A binder for this site has to cover a long, narrow strip of nonpolar side chains while accommodating the charged and polar groups along its edges. The target is a WXG100 family type VII secretion target from Actinomycetes, whose helices present leucines and isoleucines among arginines, aspartates and glutamines. The starting design is a 91-residue minibinder that lays two helices along this surface. All structures here are predicted, and every outcome is computed from the modelled interface rather than measured.

Target sequence: MITSLDATAQLALQFQAQQLRIIGERLSYVRALLPLESIDWRGPAQQRFEEGVLEIHRDLARTRALIERIESRTMNAASQMSARVG

Starting design: SEEEKEEMRREIRIIEELIEEIRETMEFFRNIKESFQKLRDENVDPGDEDQRPVVEALEEAKANLEKLLDGLANQIELLLKFKEELKKALA

Mutations are always in the binder. Each mutant is made from, and compared with, the current lead, which at first is the starting design.

## Mutant 1: L72F/Q75D

On binder helix 2, L72 rests against target I23 and I67, while Q75 hydrogen bonds with target Q16 and touches L20. The double mutant ranks lower and is dropped. It has no reliable bound model, so crowding by the ring and the cost of a short, charged aspartate both remain possible causes.

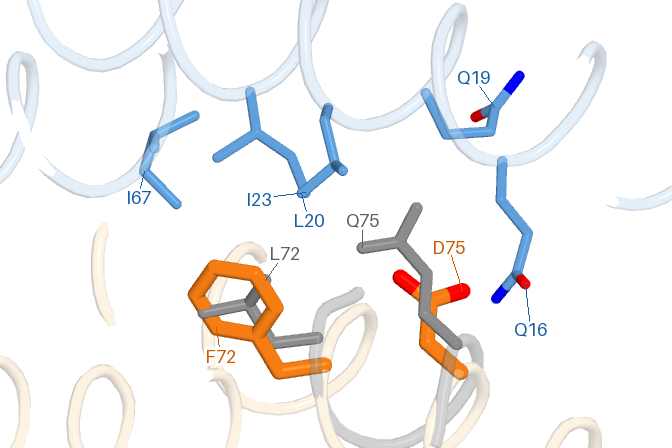
L72F/Q75D laid onto the earlier design's pose near target Q16, L20, I23 and I67, with old side chains gray, new ones orange and target residues blue. Each close-up shows one of several predicted models, with close polar atoms joined by dashes; the discussion ignores those that don't recur across predictions.

## Mutant 2: I32V

I32, on binder helix 1, lies against target D59 and L60. Trimming it to valine leaves the ranking about the same, and the current lead stays. V32 loses D59 but still reaches L60, which suggests that this nonpolar contact is the more useful one.

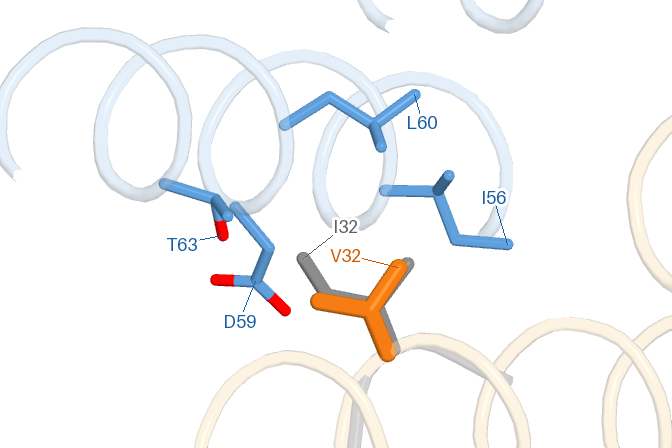
I32V beside target I56, D59, L60 and T63.

## Mutant 3: L39E

Farther along helix 1, L39 covers target F49 and G52. Glutamate here is computed to be unfavorable, so leucine remains. The mutant cannot be placed with confidence, but a phenyl ring and a glycine probably offer little compensation for stripping water from a carboxylate.

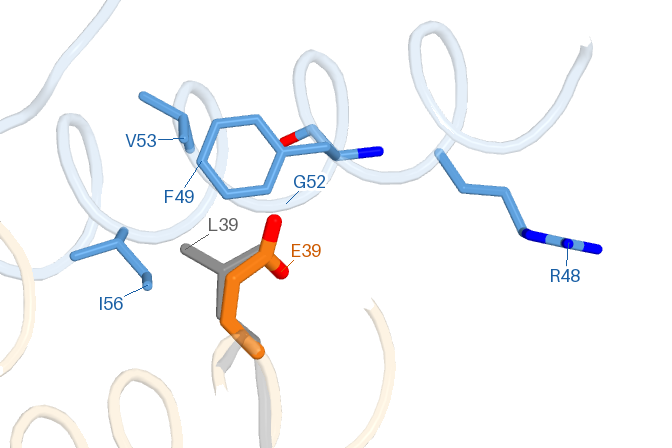
L39E laid onto the earlier design's pose near target F49, G52 and I56.

## Mutant 4: E60F/L68A

On helix 2, E60 hydrogen bonds to target Y29 and touches L33, and L68 sits among target I23, R26 and L27. The pair is computed to be neutral and is not kept. F60 lies against target Y29 and L33, while A68 reaches only R26. The ring's added surface may offset the lost leucine packing, or neither change may matter much.

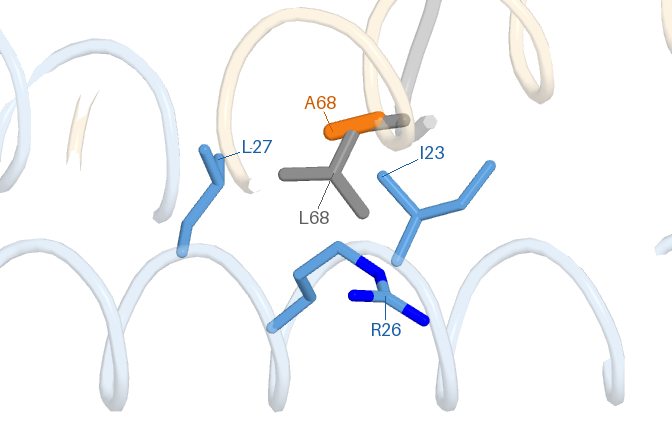
L68A facing target I23, R26 and L27.

## Mutant 5: E11D/E21H

Both helix 1 glutamates form salt bridges, E11 with target R84 and E21 with target R73. E11 also touches target M81 and sits near the like-charged D6. This mutant ranks about level with the current lead, which stands. D11 keeps its bridge and H21 hydrogen bonds to R73, so each plausibly does enough of the old job.

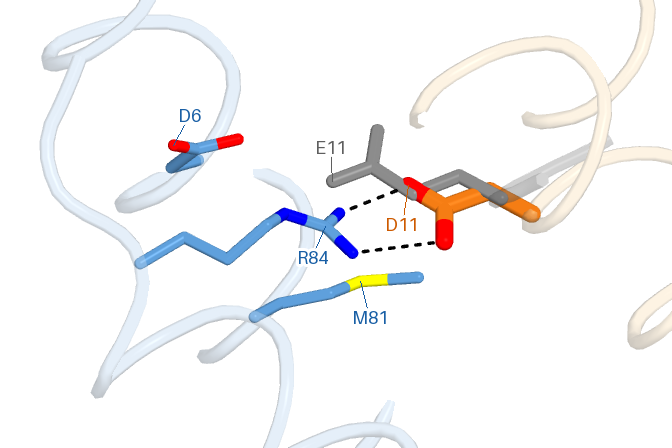
E11D among target D6, M81 and R84.

## Mutant 6: E60L/Q75A

These mutations replace two polar side chains on helix 2: E60, which hydrogen bonds to target Y29, and Q75, which does so with target Q16. A weaker binder is expected, and neither is kept. No dependable pose is available. Since position 60 accepts a nonpolar residue in mutant 4, suspicion falls on Q75A, though the pair does not isolate it.

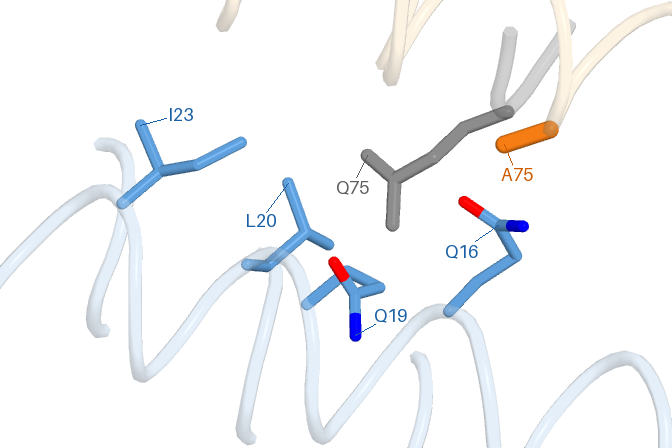
Q75A near target Q16, Q19, L20 and I23.

## Mutant 7: E17Q

E17, on helix 1, makes a salt bridge with target R73. Removing its charge has little effect on the ranking, and the current lead is unchanged. Q17 hydrogen bonds to the same arginine, so a neutral polar partner appears sufficient, at least with binder E21 still nearby.

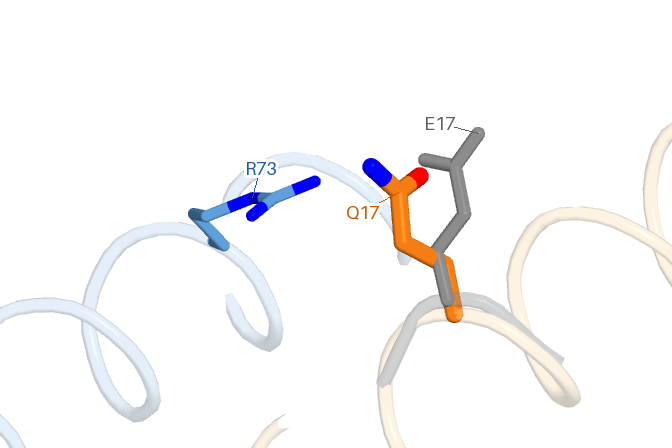
E17Q next to target R73.

## Mutant 8: I32T/E85D

Binder I32 contacts target D59 and L60, whereas E85, late in helix 2, only grazes target L5. Together the mutations are computed to be unfavorable and are discarded. The bound arrangement is uncertain. Threonine is about the size of the tolerated valine, so its hydroxyl beside target L60 is a plausible cause, but aspartate at 85 could also destabilize the helix.

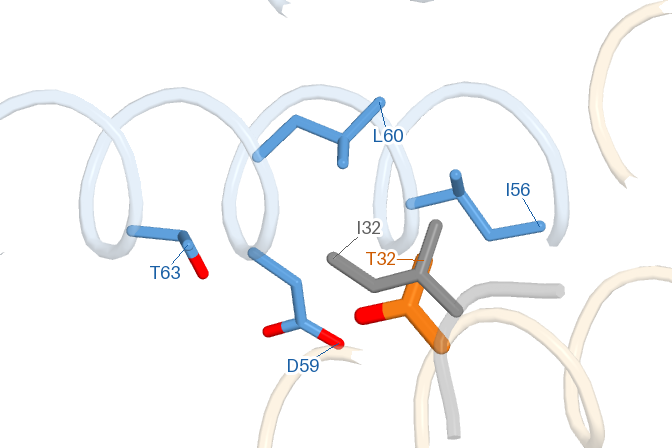
I32T beside target I56, D59, L60 and T63.

## Mutant 9: L86K

Near the end of helix 2, L86 leans on target L5. The lysine mutant ranks higher and becomes the current lead. K86 forms a salt bridge with target D6, which seems to outweigh both the lost nonpolar contact and the new proximity to positively charged target R84.

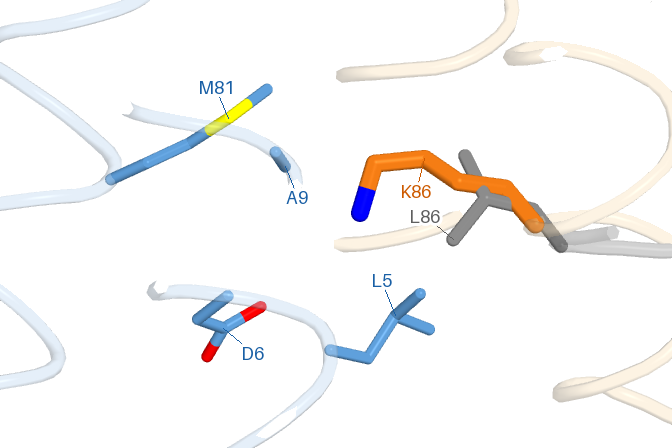
L86K near target L5, D6, A9 and M81.

## Mutant 10: E11R/Q75A

In the current lead, E11 pairs with target R84, touches M81 and lies near D6, while Q75 hydrogen bonds to target Q16 and contacts Q19. The mutant ranks far lower and is dropped. Without a trustworthy pose, the loss cannot be divided between the charge reversal and the missing amide, although Q75A is shared with the lower-ranking mutant 6.

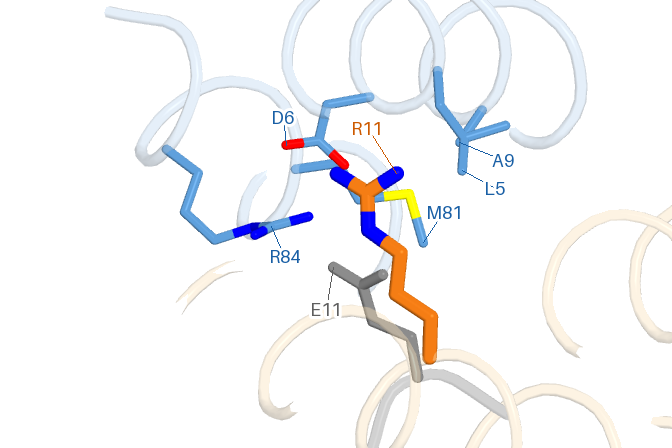
E11R laid onto the earlier design's pose near target D6, M81 and R84.

## Mutant 11: A61S

A61, on helix 2, makes only glancing contact with target V30 and L33. Serine is expected to give a weaker binder, so alanine stays. S61 brushes the same residues just as lightly, and the contacts do not explain the result. Serine's lower helix propensity may contribute.

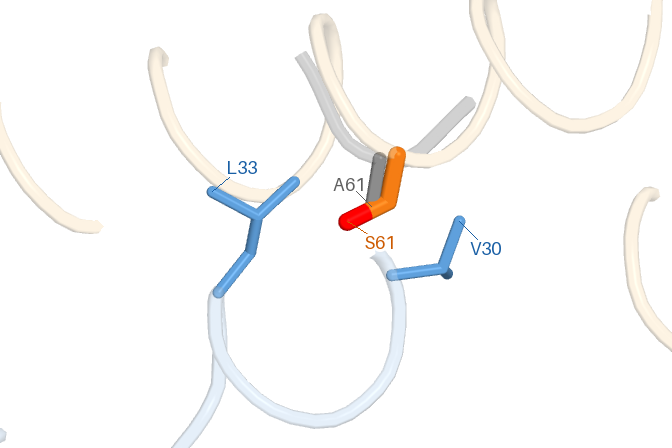
A61S opposite target V30 and L33.

## Mutant 12: Q75N

This mutation keeps the amide of Q75, which hydrogen bonds to target Q16 and touches Q19, but shortens the side chain by one methylene. It is computed to be unfavorable and is not adopted. N75 still touches Q16, without the hydrogen bond or the Q19 contact. Glutamine's combination of reach and hydrogen bonding probably matters, which also fits the pairs containing aspartate or alanine here.

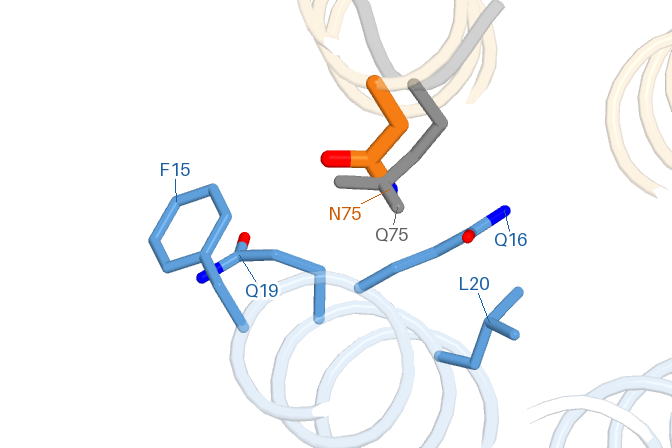
Q75N near target F15, Q16, Q19 and L20.

## Mutant 13: L68I

Binder L68, nestled among target I23, R26 and L27, is exchanged for its isomer. The result ranks higher, and L68I is carried forward. I68 has the same neighbors, so local contacts give no clear reason. Elsewhere some contacts lapse while binder T25, F28 and F29 gain target L66, T63 and I67 respectively, perhaps reflecting a small shift in how the helices sit.

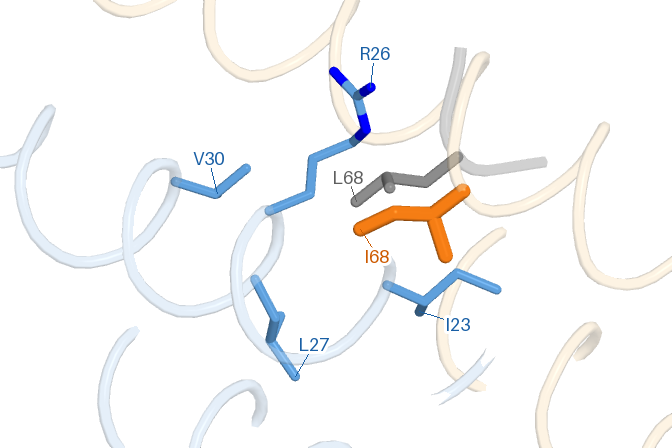
L68I among target I23, R26, L27 and V30.

## Mutant 14: E11R/F36I

Toward opposite ends of helix 1, E11 bridges to target R84 and touches M81, and F36 spans target V30, L34 and I56. This combination is expected to be a stronger binder, and both mutations enter the current lead.

R11 forms a salt bridge with target D6 and hydrogen bonds to the backbone of Q80 and M81, while I36 retains only target I56. Arginine's new partners are an appealing explanation, but neither mutation is tested alone. The result does suggest that mutant 10 suffers from Q75A or from its different background.

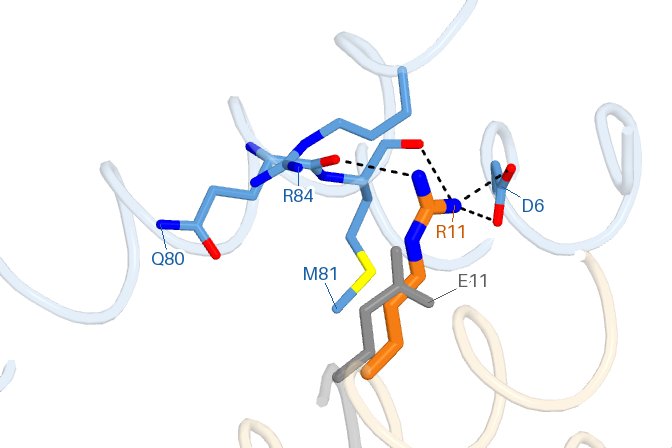
E11R with target D6, Q80, M81 and R84.

## Mutant 15: F82Q/A89R

Late in helix 2, F82 lies over target T8 and A9, and A89 scarcely reaches target L5. The pair is computed to be favorable and is carried forward. Q82 contacts target L13, and R89 runs along L5 to form a salt bridge with D6, which binder K86 gives up. Binder I14 also gains target A77 and Q80, and I15 gains M81. Closer packing at this end may be responsible, with the credit unresolved between the mutations.

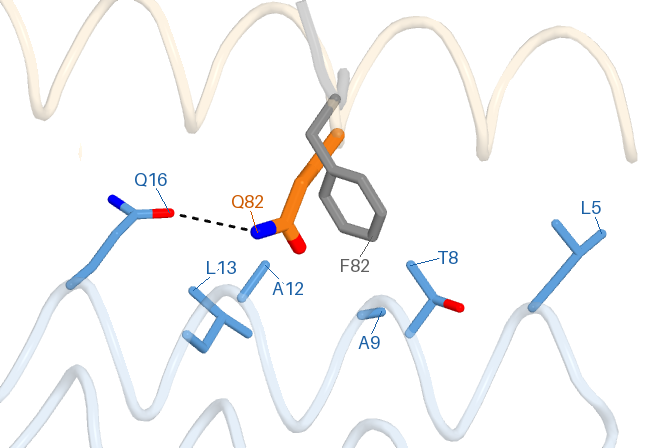
F82Q near target T8, A9, A12 and L13.

## Mutant 16: T25V/A57L

T25, midway along helix 1, meets target L66 and I70, while A57 on helix 2 just brushes target L33. The ranking hardly moves, and the current lead is retained. V25 adds target T63 and I67, but L57 remains marginal. A wider set of nonpolar contacts apparently does not guarantee a predicted gain.

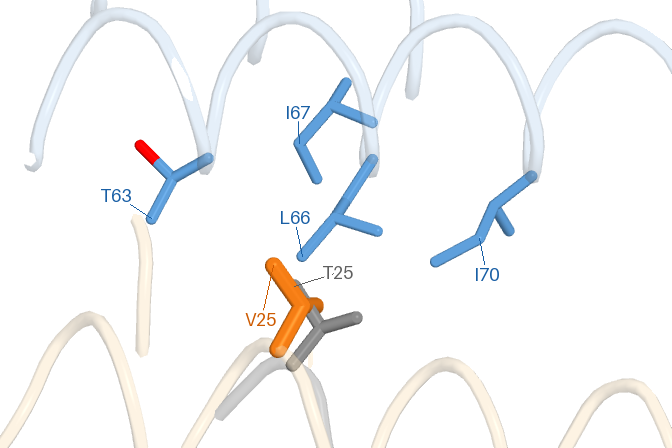
T25V against target T63, L66, I67 and I70.

## Mutant 17: I15T/I68D

Binder I15 touches target M81, and I68 contacts target I23, R26 and L27. Making both polar is computed to be roughly neutral, and the isoleucines stay. T15 has no persistent partner. D68 loses L27 but keeps I23 and forms a salt bridge with R26, which may repay the lost packing. Unlike position 39, this one has a countercharge among its direct contacts.

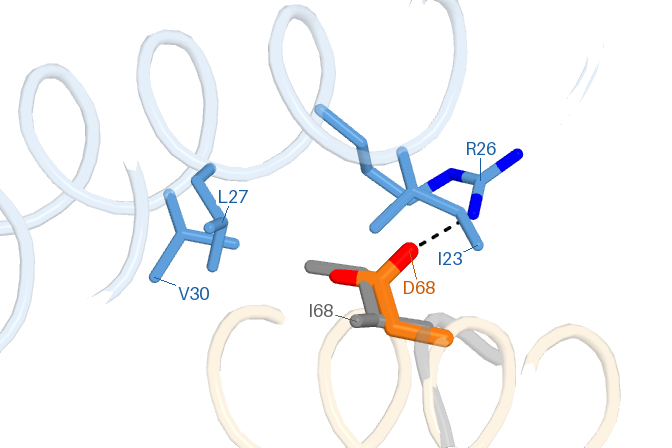
I68D among target I23, R26, L27 and V30.

## Mutant 18: E3K/R10M

Early in helix 1, E3 has no lasting contact with the target, and R10 hydrogen bonds to target Q80. Predicted binding is about the same, so neither mutation is kept. K3 reaches target V85, and M10 makes no consistent contact. Binder R11 picks up a hydrogen bond to the Q80 backbone, possibly making up for the loss.

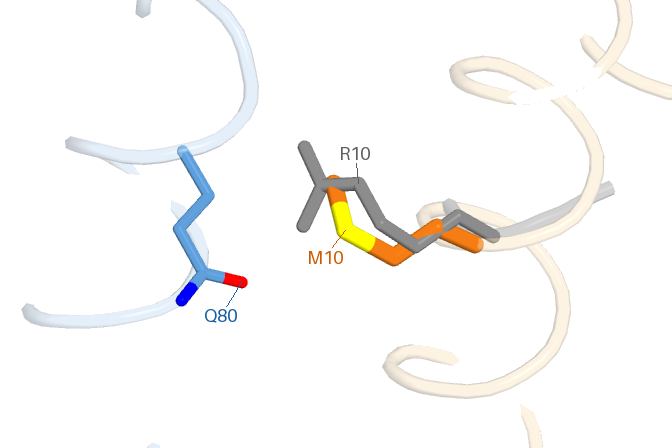
R10M near target Q80.

## Mutant 19: L39V

Binder L39, over target F49 and G52, is replaced by a smaller nonpolar residue. The mutant ranks alongside the current lead and does not replace it. V39 keeps both partners and adds target I56. Taken with L39E, this suggests that nonpolar character matters more here than exact size.

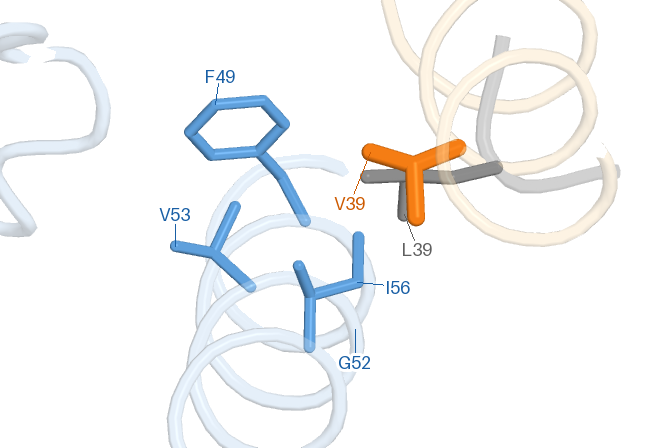
L39V beside target F49, G52, V53 and I56.

## What the predictions favor

The best design overall is mutant 15, which carries E11R/F36I/L68I/F82Q/L86K/A89R. It ranks far higher than the starting design, and its interface is predicted with confidence.

Final design: SEEEKEEMRRRIRIIEELIEEIRETMEFFRNIKESIQKLRDENVDPGDEDQRPVVEALEEAKANLEKILDGLANQIELLLKQKEEKKKRLA

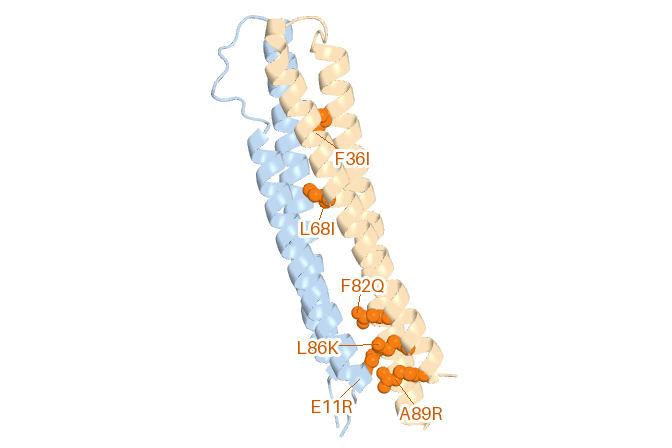
The whole final complex, with the target pale blue, the binder pale orange and the side chains that differ from the start as orange spheres.

The predictions favor a largely nonpolar center. On binder helix 1, L18, I22, F28, F29, I32, I36 and L39 follow the target from T74 back to F49. On helix 2, L65, I68 and L72 cover target I23, L27, V30 and I67. Valine is tolerated at binder positions 32 and 39. Isoleucine ranks above leucine at 68, although paired mutants with alanine or aspartate there hold their rank.

The clearest polar preference is for glutamine at binder position 75, long enough to hydrogen bond with target Q16. Every mutant that replaces it ranks lower, including the lone change to asparagine. Near target D6, the predictions favor long, positively charged side chains. L86K shows this in isolation, and binder R11 and R89, each introduced in a pair, provide the salt bridges in the final model. Target R73 is less selective, accepting a neutral hydrogen bond partner at either binder position 17 or 21.

The changes to avoid, on these predictions, are shortening binder Q75, putting a carboxylate at 39 against target F49, and exchanging A61 for serine. A polar residue at 32 is also suspect, though that evidence comes from a pair. The favored binder keeps nonpolar side chains over the target's central strip and places its charges where an opposite charge is within reach.